# Reading a nanobody interface with Mini-ribonuclease 3

The target is Mini-ribonuclease 3 from Bacillus cereus. Its site is a mostly helical surface that mixes hydrophobic and charged side chains.

Target sequence: MIDAKQLNSLALAYMGDAVYEQYIRYHLLQKGKVRPNQLHRLGTSFVSAKAQAKVVYHLLETAFLTEEEEAVLRRGRNANSGTVPKNTDVQTYRHSTAFEALIGYHHLLNNRERLDEIVYKAIAVLEEQEGGTSS

Starting nanobody: EVQLVESGGGLVQPGGSLRLSCAASGFTFSEYAMHWVRQAPGKGLEWIGRIYGDGRTNYAPSLKSLVTISRDNSKNTLYLQMNSLRAEDTATYYCVRGALLGDELLEGHWGQGTTVTVSS

The two are predicted to dock like this:
Amino acid sequence: MIDAKQLNSLALAYMGDAVYEQYIRYHLLQKGKVRPNQLHRLGTSFVSAKAQAKVVYHLLETAFLTEEEEAVLRRGRNANSGTVPKNTDVQTYRHSTAFEALIGYHHLLNNRERLDEIVYKAIAVLEEQEGGTSS
Amino acid sequence: EVQLVESGGGLVQPGGSLRLSCAASGFTFSEYAMHWVRQAPGKGLEWIGRIYGDGRTNYAPSLKSLVTISRDNSKNTLYLQMNSLRAEDTATYYCVRGALLGDELLEGHWGQGTTVTVSS
């Protein structure tokens, strides 16, 4: 059994990246009107570093997270050594990694209810900023 | 659109008190944490404190005994009470809706600021 509380933040983000991607792909397929090339484009609007950073800002702005969860975010943000994907600023990348670490943390602890809450909140935030586009 | 408008600044004598206000619009005020930040002339930004939607507060340790942050959610208004003012409190004071992680204030929405000058 993996002890998520002892796992380093980059390993948590490694898992969280995959877990969050799975949630987003399922969400897009549930909408039912998405062609293959639209799936990639729409998926990027949820999983990109910029999208994930926006979610982090919102969760922090609204006091959605517990102190434990903020600590996970802080450690994930501070774990990056400064290597940043092209066309992404350092702070955006740090916060996206923090978000993925939070997702990985809850996944590896089997906190399914809280994980669902966080992910569906993230989806709601991103869809609302698109002007409330409905399916 | 998010709008934050500070008021109540001006000239005050050392030892005096002043209350600043920030009128908020364009969002559900009660759902958001709010911050006060100041910038003295020629200096960097200094975070003063935060108040949550439910009224809980956090302050910079150096300012904890000198200021009080409050809010009135029915009026969409944030307040900063400052007492025993000194020349070093001369600054532009900003109302901010933003994200705080640890002791670092991240990106947010800022007002235009209101200037406080403490001088004889």

Every structure and binding effect described here is computed, not measured. Numbering runs sequentially along each chain, without an antibody scheme. Target residues are labelled as such; all others are the binder's.

Each design mutates the template, meaning the best design so far, beginning with the starting nanobody. CDR1, CDR2 and CDR3 are its binding loops.

## CDR3 and CDR1 against the helices

Gly98 grazes target Glu61, and Glu107 rests against target Tyr57. What would you expect Gly98→Glu with Glu107→Leu to do to binding?

Result: Weaken it greatly, by prediction. No reliable pose emerges. A new carboxylate near target Glu61 may be repelled, though neither mutation is tested alone.

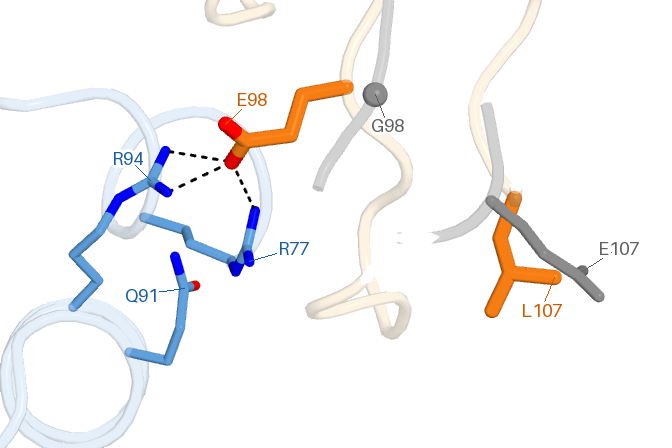
Gly98→Glu and Glu107→Leu, with the old binder laid onto the new pose: old side chains gray, new ones orange, and target Arg77, Gln91 and Arg94 blue. Throughout, dashed lines are the polar contacts of just the one model drawn; the description keeps to bonds found in a majority of the models.

Tyr32 lies against target Glu61 and Thr62, and Glu107 against target Tyr57. What outcome do you expect from Tyr32→Gln with Glu107→Ser?

Result: Likely impaired relative to the template. The binder's placement becomes uncertain, perhaps because the smaller polar side chains offer less packing surface.

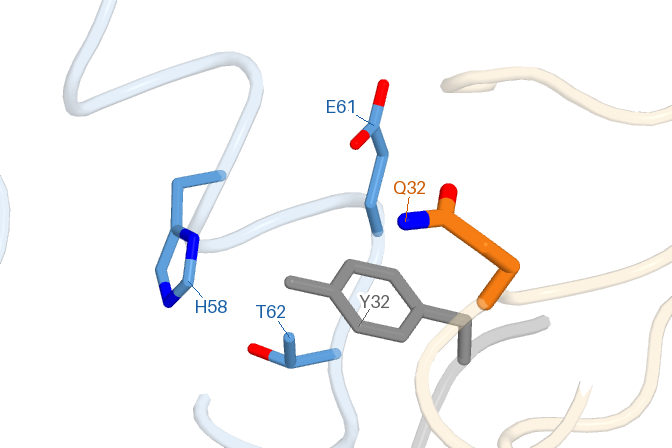
Tyr32→Gln with target His58, Glu61 and Thr62.

Leu101 nestles among target Leu60, Glu70, Leu73, Arg74 and Arg77, while Glu104 forms a salt bridge with that Arg77. Is Leu101→Trp with Glu104→Gln better, worse or a tie?

Result: Worse, as modelled. Tryptophan reaches target Val56, His95 and Ala98 but leaves target Glu70, and Leu106 loses target His95. Neutral Gln104 only brushes target Arg77. The added bulk may not repay the lost charge pair.

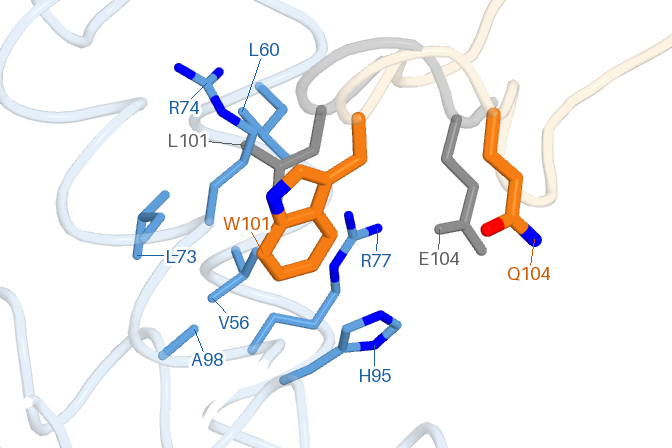
Leu101→Trp and Glu104→Gln with target Val56, Leu60, Leu73, Arg77 and His95.

Arg97 makes a salt bridge to target Glu61, and Glu107 contacts target Tyr57. How does a design with Arg97→Thr and Glu107→Tyr bind?

Result: It is predicted to bind far more weakly than the template, with no dependable pose. Threonine cannot replace arginine's charge, which is one plausible cause.

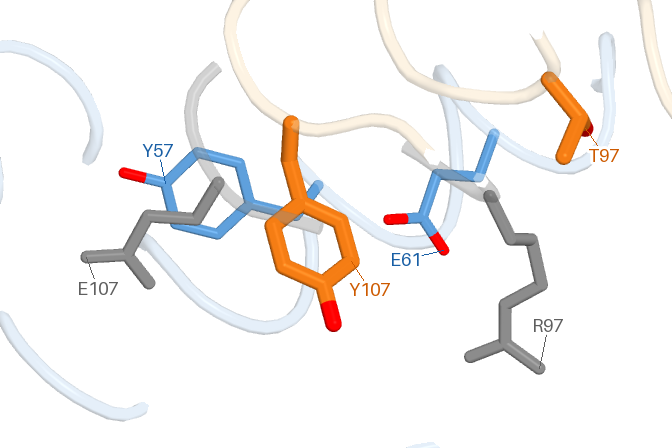
Arg97→Thr and Glu107→Tyr with target Tyr57 and Glu61.

Leu100 skims target Leu60, while Glu107 leans on target Tyr57. What, if anything, would Leu100→Tyr with Glu107→Met do to binding?

Result: Little or nothing is predicted, so the template stays. Tyr100 still skims target Leu60, and Met107 has no lasting contact. Target Arg77 gains a backbone hydrogen bond from Leu101 and a salt bridge from Asp103, while Glu104 pairs with target Arg94. These gains may offset the lost packing.

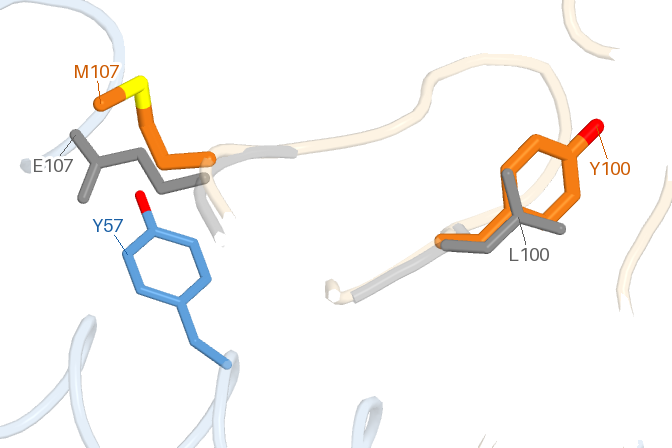
Leu100→Tyr and Glu107→Met with target Tyr57.

## CDR2 and the flanks of CDR3

Asn58 has no stable target contact, and Leu100 just reaches target Leu60. What is the expected outcome of Asn58→Lys with Leu100→Tyr?

Result: Likely improved, and both mutations enter the template. Lys58 forms a salt bridge with target Glu67, while Tyr100 stays peripheral. Leu106 replaces Leu101 against target Arg77, and Glu107 approaches the like-charged target Glu61. The new charge pair may help, but its share is not isolated.

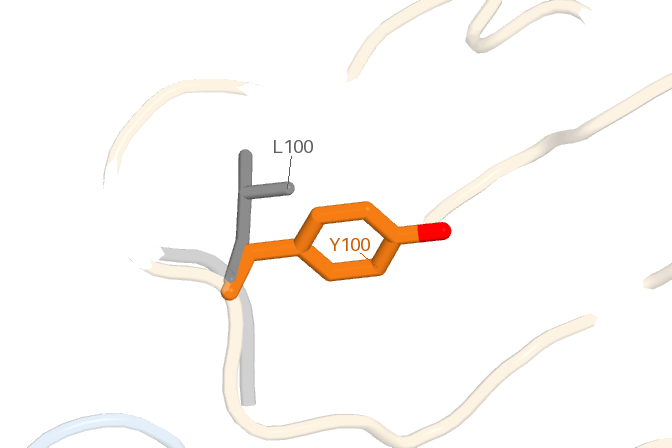
Leu100→Tyr, with no target residue close enough to draw.

Arg97 pairs with target Glu61, and Ala99 fits against target Tyr57 and Leu60. Would you tag Arg97→His with Ala99→Asn as better, worse or a tie?

Result: Far worse in the prediction, with no trustworthy pose. Histidine, shorter and mostly neutral, probably cannot sustain the salt bridge, and polar asparagine may suit alanine's hydrophobic niche poorly.

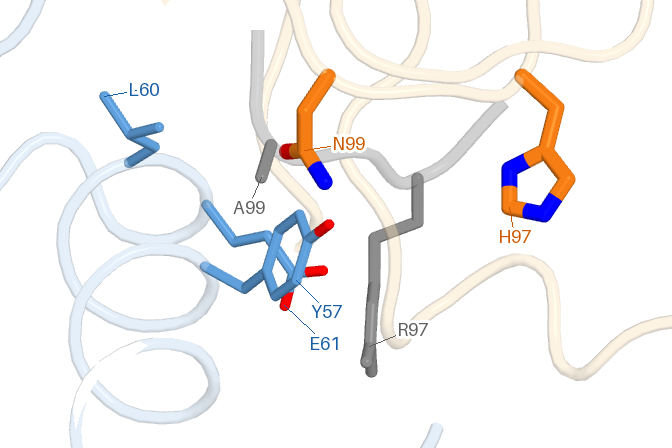
Arg97→His and Ala99→Asn with target Tyr57, Leu60 and Glu61.

Tyr100 grazes target Leu60; Glu107 sits on target Tyr57, near target Glu61. How does binding compare after Tyr100→Leu and Glu107→Gly?

Result: It is modelled as weaker. Leu100 remains marginal, and Gly107 makes no lasting contact. Tyr32 gains target His58, and Leu101 takes target Arg77 back from Leu106. Lost packing or a looser loop might outweigh any relief from charge repulsion.

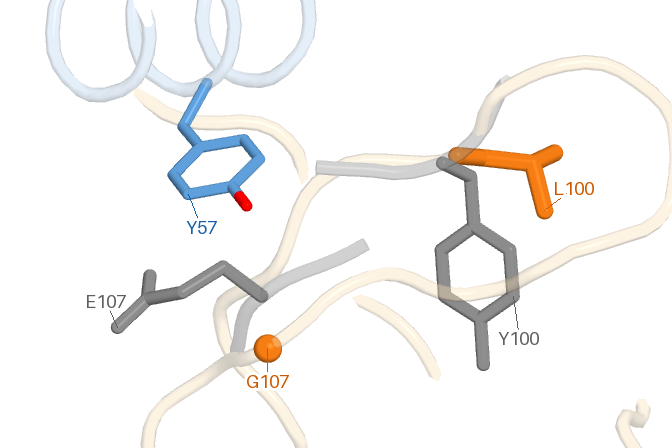
Tyr100→Leu and Glu107→Gly with target Tyr57.

## Packing residues and their neighbours

Tyr32 covers target Glu61 and Thr62, while Leu106 touches target Tyr57, Leu60, Arg77 and His95. What would Tyr32→Ser with Leu106→Ile do to binding?

Result: A large weakening is predicted, and the pose is unresolved. Serine removes an aromatic face, and isoleucine branches closer to the backbone; either could spoil the fit.

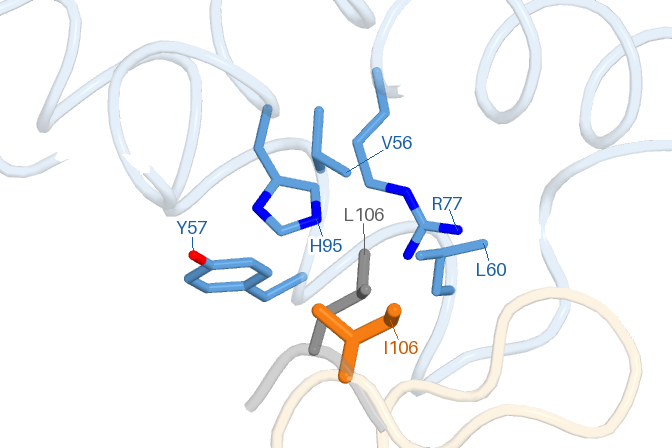
Leu106→Ile with target Val56, Tyr57, Leu60, Arg77 and His95.

Neither Met34 nor Gly108 consistently touches the target. What outcome do you expect from Met34→Leu with Gly108→Ala?

Result: Likely impaired relative to the template. Both new residues stay out of contact. Glu31 gains target Thr62, Leu101 gains target Arg77, and Glu107 is no longer near target Glu61. These shifts do not explain the decline.

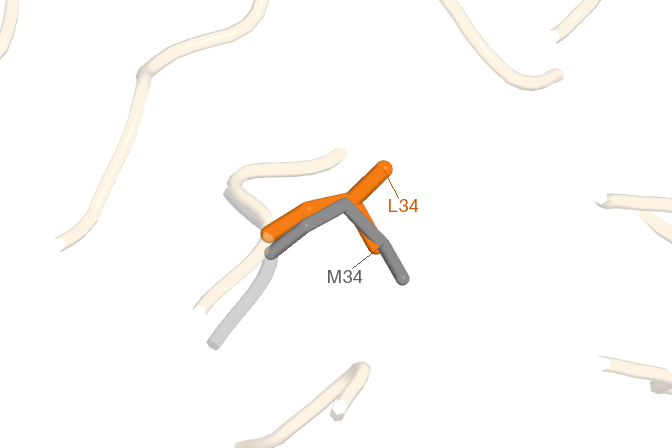
Met34→Leu, with no target residue near enough to show.

Leu101 sits among target Leu60, Glu70, Leu73 and Arg74, and Glu104 pairs with target Arg77. Is Leu101→Asp with Glu104→Tyr better, worse or a tie?

Result: Far worse, as computed, with no convincing placement. Burying aspartate beside leucines is probably costly, and tyrosine lacks the charge for a salt bridge.

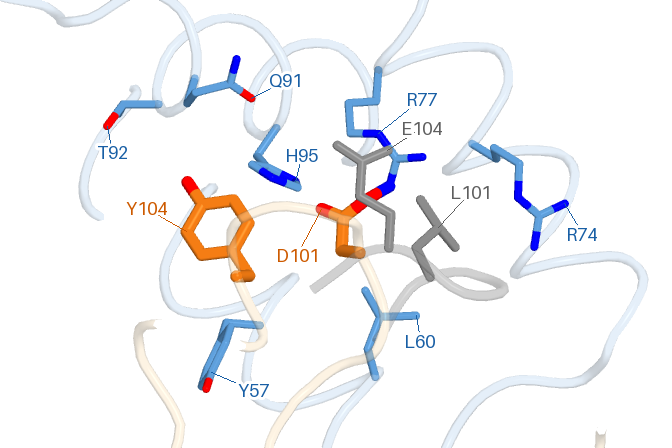
Leu101→Asp and Glu104→Tyr with target Tyr57, Leu60, Arg74, Arg77 and His95.

Tyr100 brushes target Leu60, while Leu101 contacts target Leu60, Glu70, Leu73 and Arg74. How does a design with Tyr100→Leu and Leu101→Glu bind?

Result: Far more weakly than the template, by prediction, and without a reliable pose. Glu104 is retained this time, which supports the inference that position 101 tolerates an acid poorly.

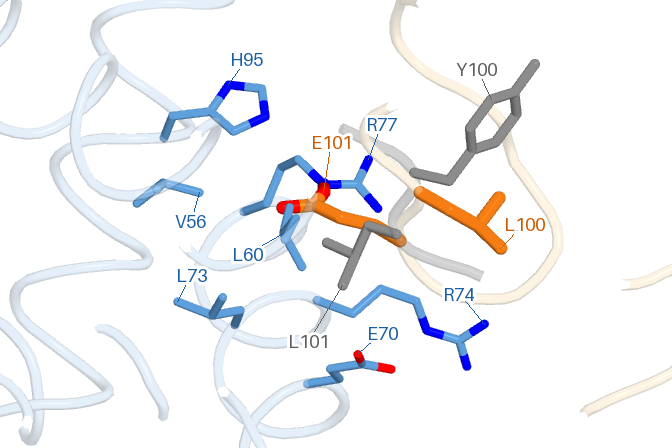
Tyr100→Leu and Leu101→Glu with target Leu60, Glu70, Leu73, Arg74 and Arg77.

## Around target Thr62 and the rim

Glu31 lightly touches target Glu61 and Thr62; Met34 has no regular target partner. What would Glu31→Ile with Met34→Leu do to binding?

Result: Weaken it sharply, according to the prediction. Ile31 settles on target Thr62, and Leu34 remains out of contact. Leu106 loses target Tyr57, while Glu107 leaves target Glu61. Disturbed CDR3 packing may contribute, but the size of the drop is unexplained.

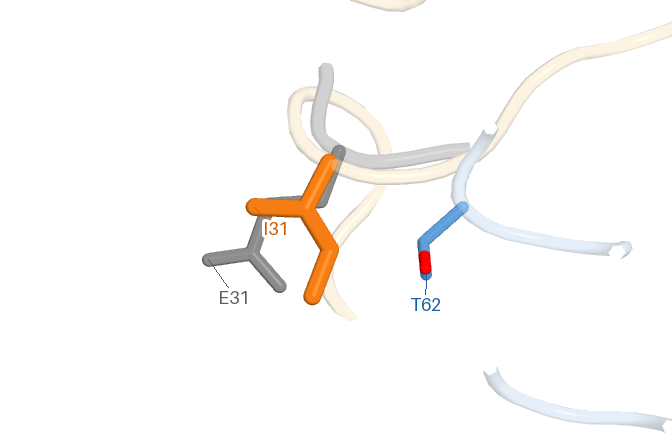
Glu31→Ile with target Thr62.

Thr28 makes no lasting contact, and Tyr52 rests on target Ala63. What is the expected outcome of Thr28→Asp with Tyr52→Asn?

Result: Likely improved, and this design becomes the template. Asp28 finds no stable partner, and Asn52 only grazes target Ala63. The contacts offer no clear reason for the gain.

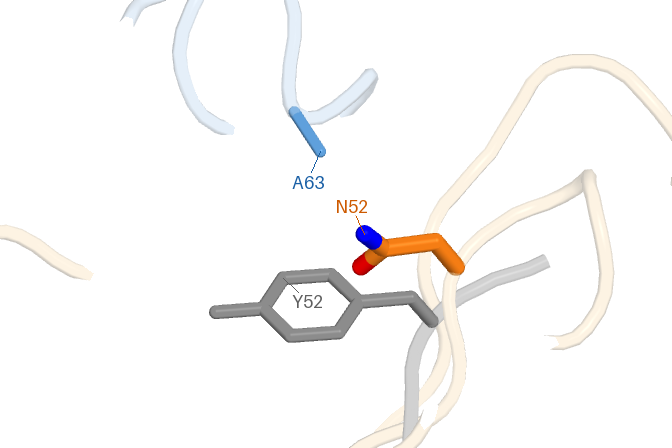
Tyr52→Asn with target Ala63.

Glu31 skims target Thr62, as Tyr100 does target Leu60. Would you tag Glu31→Ile with Tyr100→Leu as better, worse or a tie?

Result: Worse, as modelled. Ile31 packs against target Thr62, and Leu100 brushes target Leu60 and Glu70. Asn52 settles on target Ala63, Leu101 trades target Leu73 for target Arg77, Leu106 loses that arginine, and Ala99 loses target Tyr57. CDR3 may be seated less well.

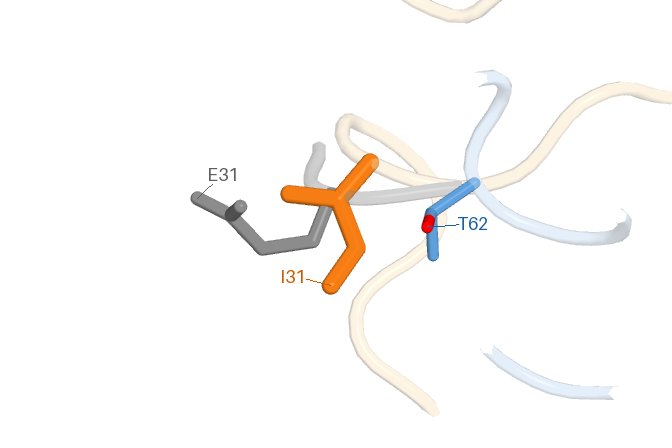
Glu31→Ile beside target Thr62.

Glu31 just reaches target Thr62, while Tyr32 lies across target Glu61 and Thr62. How does binding compare after Glu31→Gln and Tyr32→Trp?

Result: It is predicted to be far weaker. Gln31 remains marginal, Trp32 adds target His58, and Ala99 shifts from target Tyr57 to target Glu61. Arg97 loses its salt bridge, and Leu101 loses target Glu70. The larger ring may push its neighbours out of register.

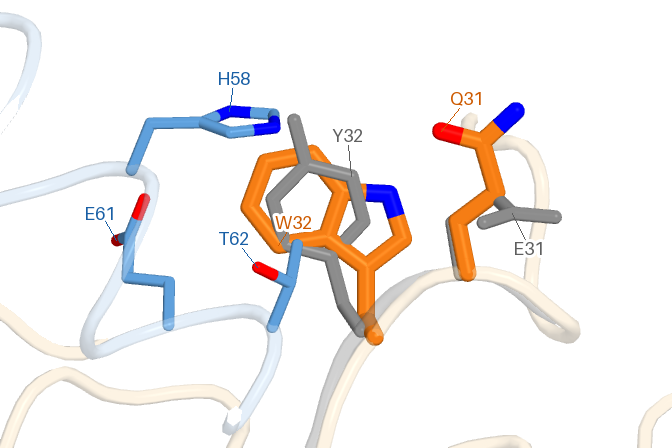
Glu31→Gln and Tyr32→Trp with target His58, Glu61 and Thr62.

Met34 and Leu105 both lack persistent target contacts. What, if anything, would Met34→Leu with Leu105→Phe do to binding?

Result: Strengthen it, by prediction, and both join the template. Neither new residue steadily touches the target, but target Arg77 gains a salt bridge with Asp103 and packs against Leu101 instead of Leu106. The effect may come through loop shape. Leu34 also appears in poorer designs, so it is no general benefit.

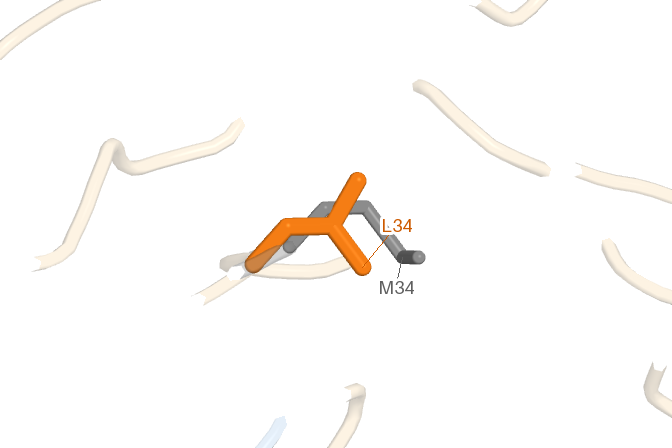
Met34→Leu, with no target residue within drawing range.

Glu31 grazes target Thr62, and Tyr100 grazes target Leu60. What outcome do you expect from Glu31→Ile with Tyr100→Lys?

Result: Likely comparable to the template, which is kept. Ile31 rests on target Thr62, and Lys100 scarcely reaches target Leu60. Target Arg77 exchanges Leu101 and Asp103 for Leu106. Gains and losses may roughly cancel.

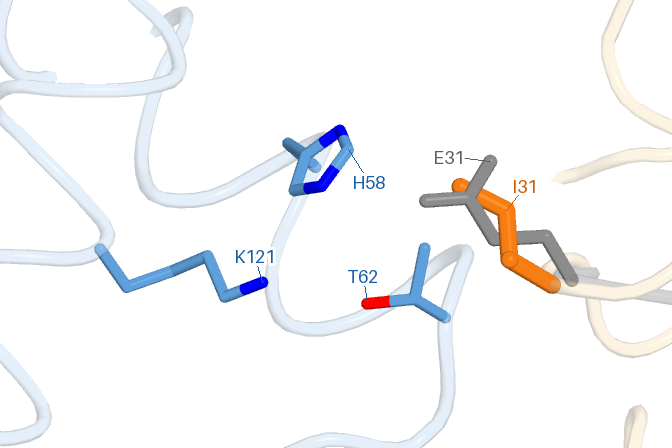
Glu31→Ile with target His58, Thr62 and Lys121.

## The whole interface

The best design carries Thr28→Asp, Met34→Leu, Tyr52→Asn, Asn58→Lys, Leu100→Tyr and Leu105→Phe. It is predicted to bind far better than the start, with a confidently modelled interface.

Final sequence: EVQLVESGGGLVQPGGSLRLSCAASGFDFSEYALHWVRQAPGKGLEWIGRINGDGRTKYAPSLKSLVTISRDNSKNTLYLQMNSLRAEDTATYYCVRGAYLGDEFLEGHWGQGTTVTVSS

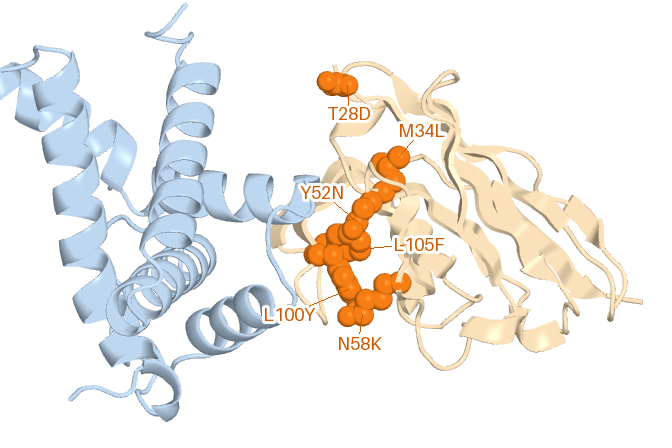
The final complex, target pale blue and binder pale orange, with side chains that differ from the start as orange spheres.

The predictions favor a hydrophobic CDR3 core: small Ala99 against target Tyr57 and Leu60, Leu101 beside target Leu60 and Leu73, and Leu106 against target Tyr57, Leu60 and His95. Glu107 also packs against target Tyr57, and Asn52 against target Ala63.

Around that core they favor complementary charges. Target Glu61 takes a salt bridge from Arg97, a backbone hydrogen bond from Ala33 and packing from Tyr32. Target Arg77 takes acidic Asp103 and Glu104, plus a backbone hydrogen bond from Leu101. The Lys58 salt bridge is not among the final contacts.

Because mutations come in pairs, individual effects remain inferences. Still, the predictions favor avoiding acids or tryptophan at 101, keeping the charges at 97 and 104, and leaving Tyr32 in place. The predicted gains come from the rim and from residues outside direct contact, with the core side chains unchanged.